# Walking through a minibinder design against an archaeal thioredoxin family protein

The target is a thioredoxin family protein from Archaea.

Target sequence: MAVRRVILATAEYDPLKSKAVRLCREICDAYNLELQVLDEDWDFLIKYGERDEIGGIDLPQIFIEYEDGKIEHVMTRFPLNKKGKIDYIKAKDILEEKIREGKT

Starting minibinder, the first template: GLPDEMKFEFKLTNPNGKPFVGSVKFVRDDDSDPDEPEYKVVQMLFDGNKLIFVKAEEVKESEVEKTVEEAKKKFEEVASKVKN

The two are predicted to dock like this:
């Protein structure tokens, strides 16, 4: 099923917002996809978002929407490398793999 | 040094027995002086699915432990005022 858009759920106070927007926009530009940025959309996050083991909701979260309207969670925050630095290359690889699996 | 991102999570119960979930998340500020690294901090407290407290600030790396302890106390204070 082809991917139609990337959805980024974040907030103005999310310290990762601008990095998440940049990552998502770069990928969407490369794959000719729409990017939708949600601001404090807790109803969306409750319905589609990832919860941690104690029930917390974290930001940012990245989703893909398929052409049939199905929404899939892809990533919450970013992975860290062995040096404790945010691994943006790995984050991009994860999102790109999901988009390619959709055969867009 | 400390990682670019850290998150501290708390499950707490107010005097009425109602459960809450709190978190304090630190993200290293790329623009900070490498000799005095700073973190952007977001504190969040949930009553079930409802966000009832949020605070965003910047702190020095030396203040991380103090910031977490102060956030825990604030979460307990806010949760204690929630009525049925």
């Amino acid at each position: 099923m082809a991917v139609r858009r990337v959805i980024l759920a974040t907030a103005e106070y999310d310290p990762l917002k601008s990095k998440a927007v940049r990552l998502c926009r770069e990928i969407c530009d490369a794959y000719n996809l729409e990017l939708q940025v949600l601001d404090e959309d807790w109803d969306f996050l409750i319905k589609y978002g990832e919860r941690d083991e104690i029930g917390g909701i974290d930001l940012p979260q990245i989703f893909i929407e398929y052409e049939d309207g199905k929404i899939e969670h892809v990533m919450t925050r970013f992975p860290l490398n062995k040096k404790g630095k945010i691994d943006y290359i790995k984050a991009k690889d994860i999102l790109e793999e999901k988009i390619r699996e959709g055969k867009t | 040094g400390l990682p670019d991102e850290m998150k501290f999570e708390f499950k707490l119960t107010n005097p009425n027995g109602k459960p809450f979930v709190g978190s304090v998340k630190f993200v290293r500020d790329d623009d900070s002086d490498p000799d005095e690294p700073e973190y952007k901090v977001v504190q969040m407290l949930f009553d079930g699915n409802k966000l009832i407290f949020v605070k965003a600030e910047e702190v020095k790396e030396s203040e991380v432990e103090k910031t977490v302890e102060e956030a825990k106390k604030k979460f307990e204070e806010v949760a204690s005022k929630v009525k049925n």

No binding measurements stand behind what follows: the structures and the outcomes alike were computed.

## Round 1: K7S

Consequence of K7S: predicted binding was weakened, and by a wide margin. Lys7 sits on the binder's first strand. In the template it formed salt bridges with the target's Asp52 and Asp58 and packed against Asp58, despite having the target's Arg77, another positive charge, close by. With Ser7 the model no longer settled on a trustworthy pose, so there were no new contacts to read. A likely reason is charge: serine is neutral and cannot pair with two acidic residues as lysine did. The starting design remained the template.

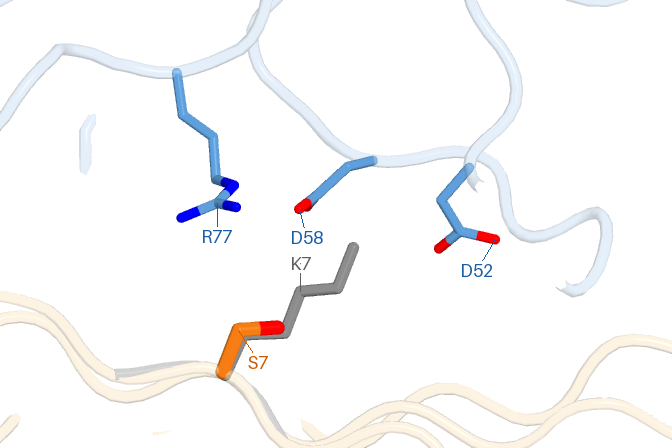
K7S laid onto the earlier design's pose, with the old side chain in gray, the new one in orange and the target's Asp52, Asp58 and Arg77 in blue. Throughout, dashed lines are the polar contacts of just the one model drawn; the description keeps to bonds found in a majority of the models.

## Round 2: V54A

In the presence of V54A, binding to the target appeared greatly diminished, according to the prediction. Val54, on the binder's fourth strand, had packed against the target's Tyr13. The mutation kept the position nonpolar but made it smaller, and again the model gave no pose that could be relied on. Alanine offers less surface to a large aromatic ring, which may be part of the answer, though one lost contact seems a thin explanation for so large a drop. The template was unchanged.

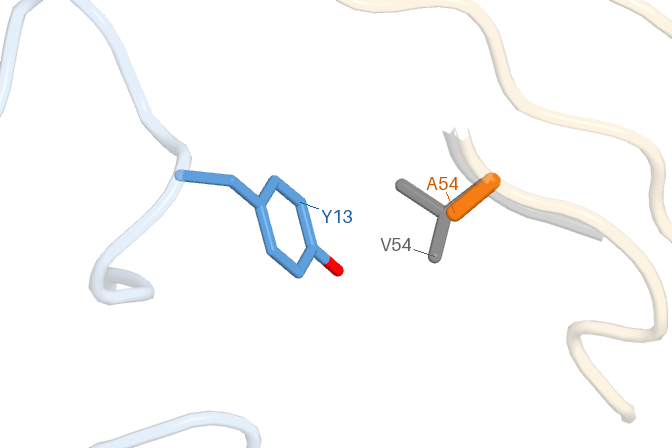
V54A laid onto the earlier design's pose, with the target's Tyr13.

## Round 3: E9L + M44K

Consider E9L + M44K, a pair that was predicted to improve binding. Glu9, on the first strand, had packed against the target's Ile54 while sitting uncomfortably near Asp52, a like charge. Leu9 packed against Asp52, Glu53 and Ile54. On the third strand, Met44 had made only passing contact with the target; Lys44 formed a salt bridge with the target's Asp58 and a side-chain hydrogen bond to the backbone of Ile57. Both changes made the binder less negative beside an acidic stretch of the target, which plausibly helped. Because they arrived together, the gain cannot be divided between them. This design became the new template, carrying Leu9 and Lys44 forward.

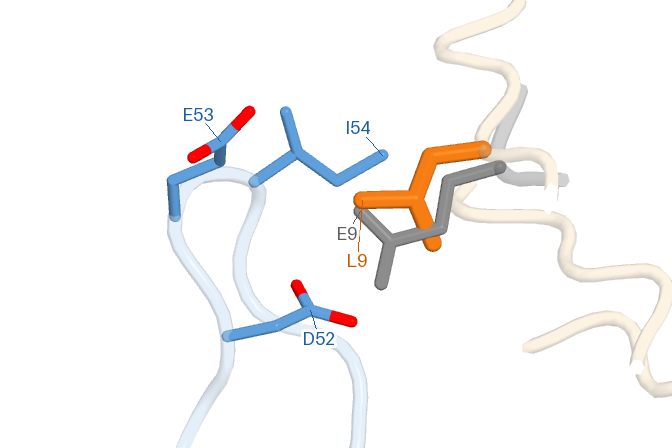
E9L, with the target's Asp52, Glu53 and Ile54.

## Round 4: D4L

What was modeled in this round was D4L, and it appeared to impair predicted binding severely. Asp4 lies in the loop before the first strand. In the template its backbone hydrogen-bonded with the backbone of the target's Gly84, while its side chain formed a salt bridge with Lys85 and a hydrogen bond to the backbone of Ile86. Leu4 kept only packing, against Gly84 and Lys85. Nearby, the binder's Pro3 lost its contact with Gly84, and Glu5 no longer packed against Arg77. The simplest inference is that leucine, with neither charge nor polar groups in its side chain, could not replace what aspartate did beside Lys85. The template stayed in place.

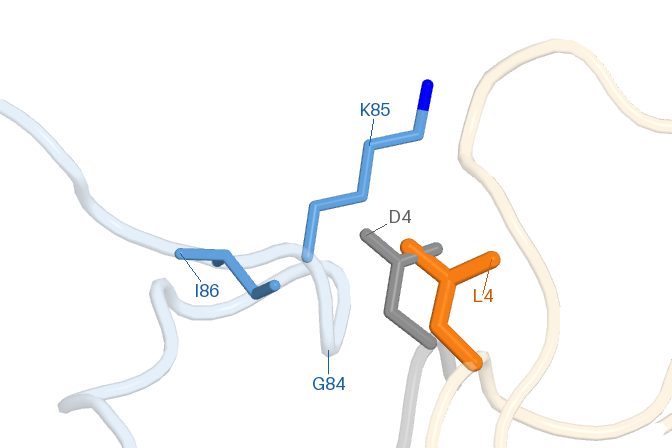
D4L, with the target's Gly84, Lys85 and Ile86.

## Round 5: K44E + L51F

K44E + L51F weakened predicted binding to the target. Glu44 lost both the salt bridge to Asp58 and the hydrogen bond to the backbone of Ile57, and turned up instead packed against and hydrogen-bonded to the target's Tyr13. On the fourth strand, Leu51 had packed against the target's Trp42; Phe51 did so too and added Ile57. Elsewhere, the binder's Lys7 lost its salt bridge with Asp52. Putting a negative charge where lysine had faced Asp58 is a reasonable suspect, but this pair alone cannot show how much each mutation contributed. The template was kept.

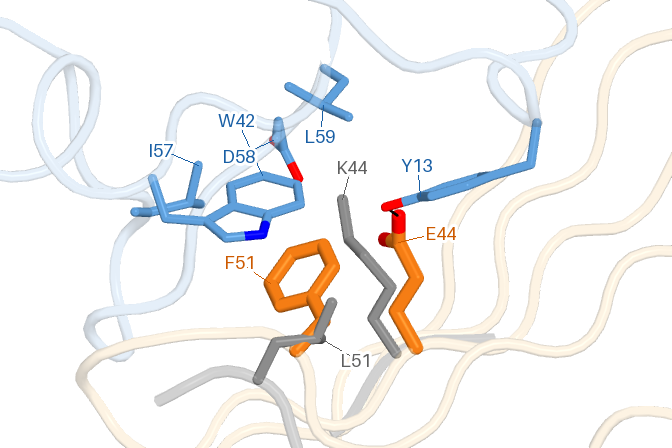
K44E + L51F, with the target's Tyr13, Trp42, Ile57, Asp58 and Leu59.

## Round 6: V27L + K40F

What V27L + K40F did to predicted binding was weaken it, and severely. Val27, on the second strand, had packed against the target's Pro15 and Leu16, and Leu27 did the same. Lys40, on the third strand, had packed against Pro15, and so did Phe40. At the mutated positions, then, the contacts looked preserved and do not explain the result. The visible losses were at the binder's far end, where Asp4 gave up its backbone hydrogen bond with Gly84 and its side-chain hydrogen bond to the backbone of Ile86. Both new side chains are larger, so a small shift of the binder is possible, but that is only an inference. The template did not change.

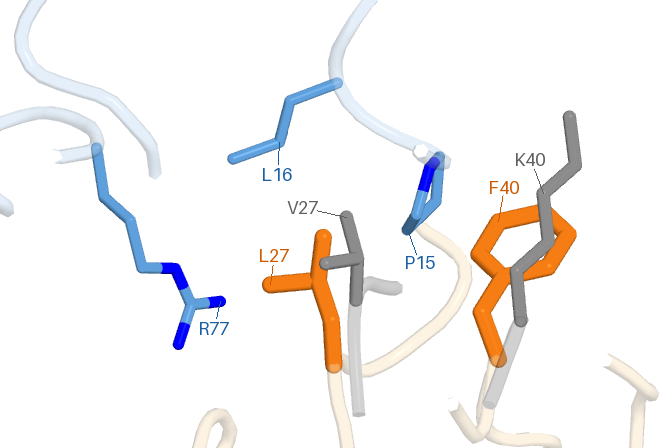
V27L + K40F, with the target's Pro15, Leu16 and Arg77.

## Round 7: G48Y + L51I

Consequence of G48Y + L51I: binding was predicted to be much weaker. Gly48 sits in a loop and had no steady contact with the target, while Leu51 packed against Trp42. The model could not place the double mutant convincingly, so its contacts cannot be compared. Replacing glycine, the smallest residue, with bulky tyrosine may have disturbed the loop, but the isoleucine came with it and neither was tested alone. The same template went on to the next round.

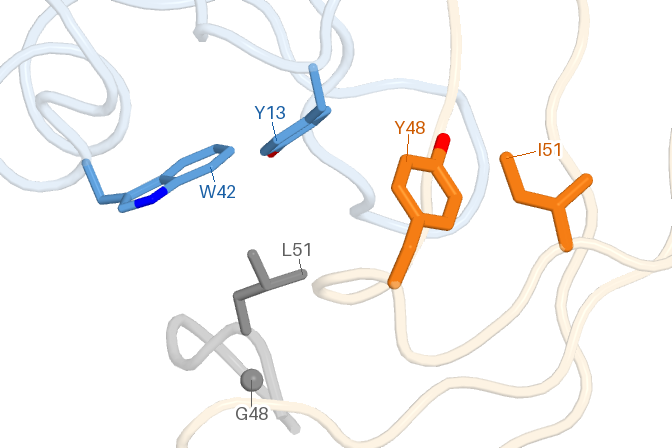
G48Y + L51I laid onto the earlier design's pose, with the target's Tyr13 and Trp42.

## Round 8: V21S

In the presence of V21S, binding to the target appeared enhanced, again as a prediction. Val21, on the second strand, had packed against the target's Ile54. Ser21 kept that contact and added a side-chain hydrogen bond to the backbone of the same residue. The binder's Phe46 also gained a contact with Gly56, while Lys44 lost its salt bridge with Asp58 but kept its hydrogen bond to the backbone of Ile57. A small polar side chain probably suits this spot because it can meet the backbone's polar groups without giving up the packing. Ser21 joined Leu9 and Lys44 in the new template.

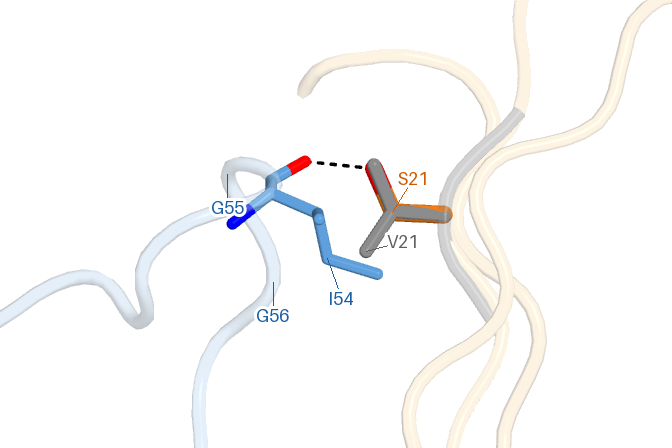
V21S, with the target's Ile54, Gly55 and Gly56.

## Round 9: L51F

Consider L51F, now tried alone, which was predicted to worsen binding. As before, Phe51 packed against Trp42 and added Ile57. The cost appeared next door: the binder's Phe46 lost its contacts with Trp42 and Gly56, picking up Ile46 instead, and Asn49 no longer packed against Ile46. The larger aromatic ring may have crowded out neighbors that were already well placed. This also shows that L51F can be harmful without K44E, although the template here differed from that of the earlier pair. Leu51 stayed in the template.

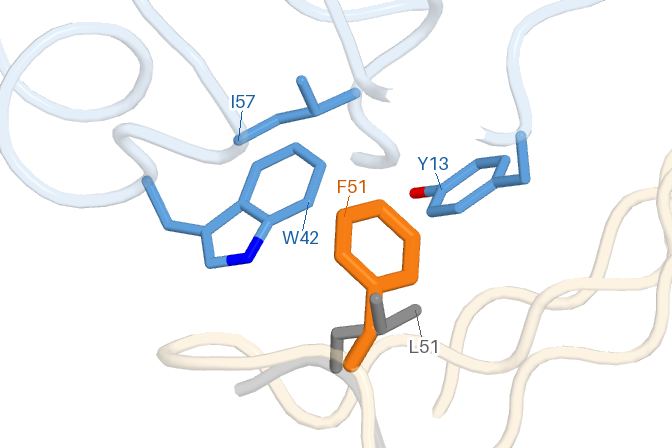
L51F, with the target's Tyr13, Trp42 and Ile57.

## Round 10: F10A + A56L

What was modeled here was F10A + A56L, and it appeared to leave predicted binding about the same. Phe10, on the first strand, had only grazed the target's Ile54, and Ala10 did likewise. Ala56, on the fourth strand, had brushed against Tyr13, whereas Leu56 packed firmly against it. Meanwhile, the binder's Lys25 lost its packing against Arg77. The extra nonpolar contact brought no visible benefit, though two opposing effects could have canceled out. The template was not replaced.

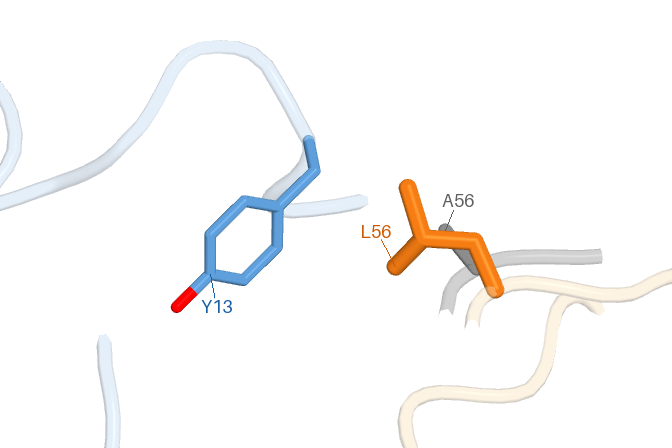
A56L, with the target's Tyr13.

## Round 11: K40V + V42W

K40V + V42W weakened predicted binding to the target by a large margin. Both positions are on the third strand: Lys40 had packed against the target's Pro15, and Val42 against Tyr13 and Pro15. No dependable pose emerged for the double mutant. Tryptophan is far larger than valine and may not have fitted in a spot already occupied by Tyr13 and Pro15, but the loss of Lys40 could matter too. The template held.

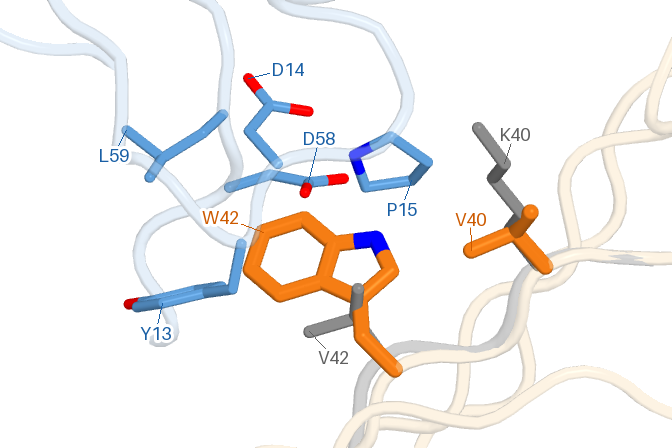
K40V + V42W laid onto the earlier design's pose, with the target's Tyr13, Asp14, Pro15, Asp58 and Leu59.

## Round 12: L9F + A56R

What L9F + A56R did to predicted binding was weaken it, by a large step. Phe9 packed against the same three target residues as Leu9 had: Asp52, Glu53 and Ile54. Arg56 packed against Tyr13, which Ala56 had only brushed. The one listed loss was Lys25's packing against Arg77, and the previous change at position 56 had shown that same loss with no clear change in predicted binding. The contacts therefore do not explain the drop. The template remained.

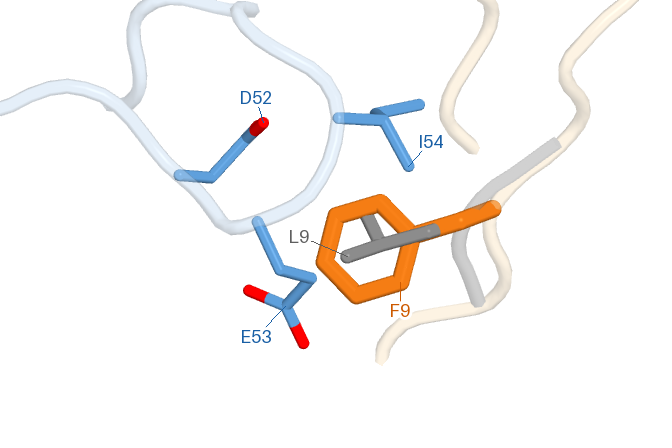
L9F, with the target's Asp52, Glu53 and Ile54.

## Round 13: L9P + S21V

Consequence of L9P + S21V: predicted binding was weakened. Pro9 kept Ile54 but lost Asp52 and Glu53. Val21 still packed against Ile54 but lost the hydrogen bond to its backbone, and Phe46 lost Gly56. S21V simply reversed the mutation adopted in Round 8, so some loss was to be expected from it alone; whether proline added to the damage is unresolved. Ser21 and Leu9 were both retained.

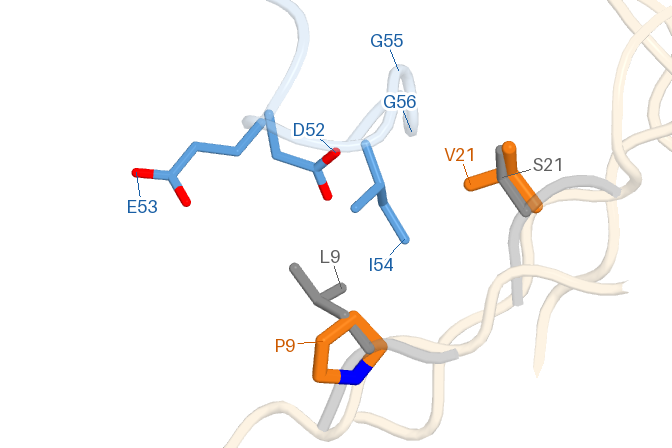
L9P + S21V, with the target's Asp52, Glu53, Ile54, Gly55 and Gly56.

## Round 14: D4L

In the presence of D4L, tested again on the improved template, predicted binding appeared greatly diminished. Leu4 packed only against the target's Lys85, losing the salt bridge, both hydrogen bonds and the contact with Ile86. Pro3 again lost Gly84. The binder's Asp29 gained a salt bridge with Lys19, which evidently did not compensate. The earlier inference still fits: this spot appears to need a negative, polar side chain. Asp4 stayed.

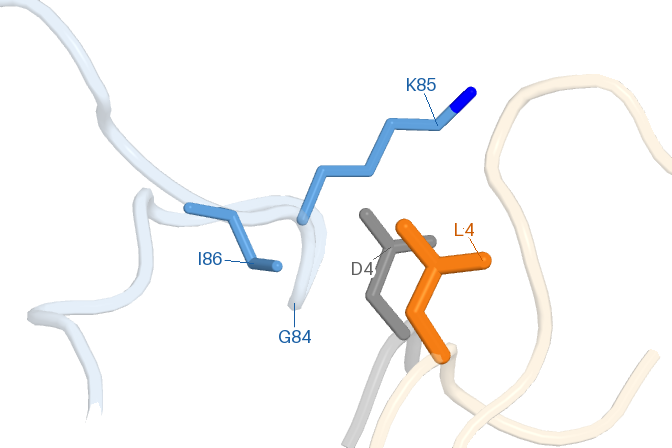
D4L on the later template, with the target's Gly84, Lys85 and Ile86.

## Round 15: F46Y + A56V

Consider F46Y + A56V, which was predicted to worsen binding greatly. Phe46, on the third strand, had packed against the target's Trp42, Gly56 and Ile57. Tyr46 kept Gly56 and gained a side-chain hydrogen bond to the backbone of Ile57, but lost its packing against Trp42 and Ile57. Val56 packed against Tyr13. Tyrosine's added polarity may suit this largely nonpolar spot less well, yet the pairing leaves the blame unassigned. The template was untouched.

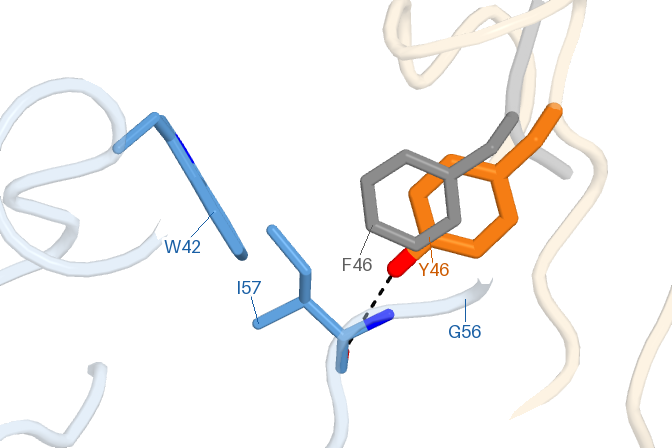
F46Y, with the target's Trp42, Gly56 and Ile57.

## Round 16: E5Y

What was modeled in this round was E5Y, and it appeared to impair predicted binding. Glu5, on the first strand, had packed against the target's Arg77 and formed a salt bridge with it. Tyr5 still packed against Arg77 and reached Leu80, but the salt bridge was gone, as was Lys25's packing against Arg77. Extra surface contact probably did not make up for the missing opposite charge. Glu5 was kept.

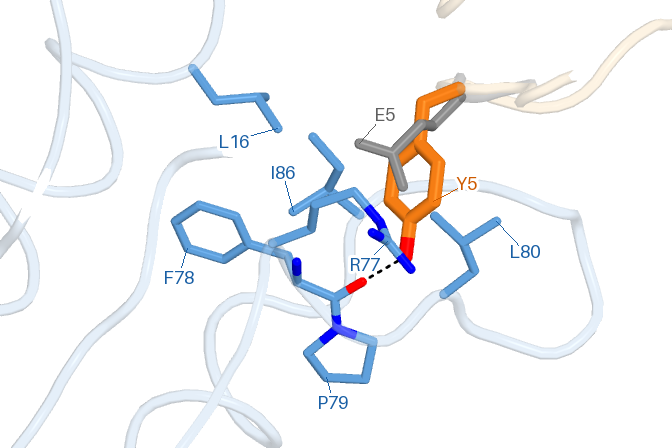
E5Y, with the target's Leu16, Arg77, Phe78, Pro79, Leu80 and Ile86.

## Round 17: S21D

S21D weakened predicted binding to the target by a large margin. Asp21 still packed against Ile54 but lost the hydrogen bond to its backbone, and Lys25 lost its packing against Arg77. A negative charge was probably unwelcome near a stretch of the target that includes Asp52 and Glu53. Ser21 remained.

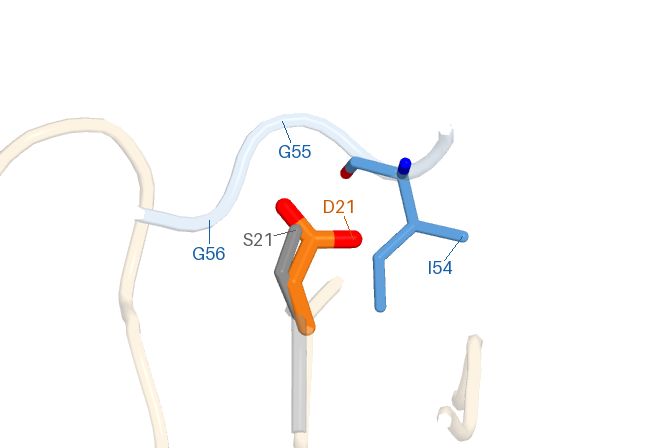
S21D, with the target's Ile54, Gly55 and Gly56.

## The final design

The best design overall was the template from Round 8, which is the starting sequence with E9L, M44K and V21S. It was predicted to bind far better than the start.

Final sequence: GLPDEMKFLFKLTNPNGKPFSGSVKFVRDDDSDPDEPEYKVVQKLFDGNKLIFVKAEEVKESEVEKTVEEAKKKFEEVASKVKN

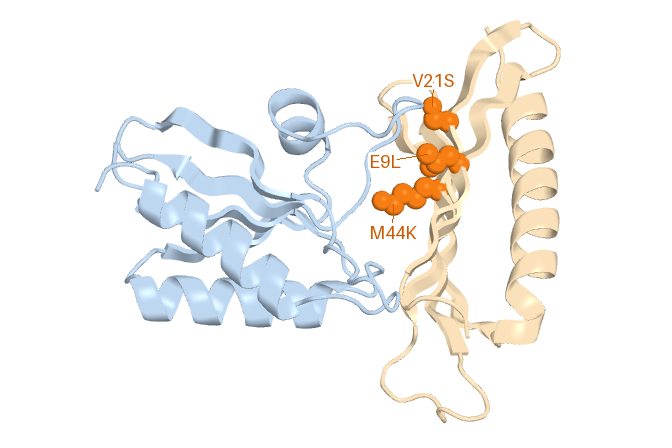
The whole final complex, with the target in pale blue, the binder in pale orange and the side chains that differ from the start as orange spheres.

## What this target wants from a binder

The predictions favor matching charge to charge at the edge of the interface. Asp4 opposite the target's Lys85, Glu5 opposite Arg77, and Lys7 opposite Asp52 and Asp58 each lost ground when replaced on their own by a residue without that charge.

Around the target's Ile54, they favor a small polar residue at position 21: serine did better than valine or aspartate. Leucine at position 9 and lysine at position 44 came in together, so their separate worth is unknown. Still, a negative charge at either place looks risky beside the target's acidic residues.

Against the target's aromatic and nonpolar surface, they favor side chains of the right size over the largest ones. Val54 facing Tyr13 did not tolerate trimming to alanine, and Leu51 facing Trp42 did not benefit from growing to phenylalanine. Phe46, Val27, Lys40 and Val42 are best left alone for now, since every change there came in a losing pair, which is a caution and not proof.

Finally, new contacts are weak evidence by themselves. Larger residues at position 56 packed better against Tyr13, yet no design carrying one was predicted to improve. What to avoid, then, is trading a charge pair or a well-fitted side chain for mere bulk.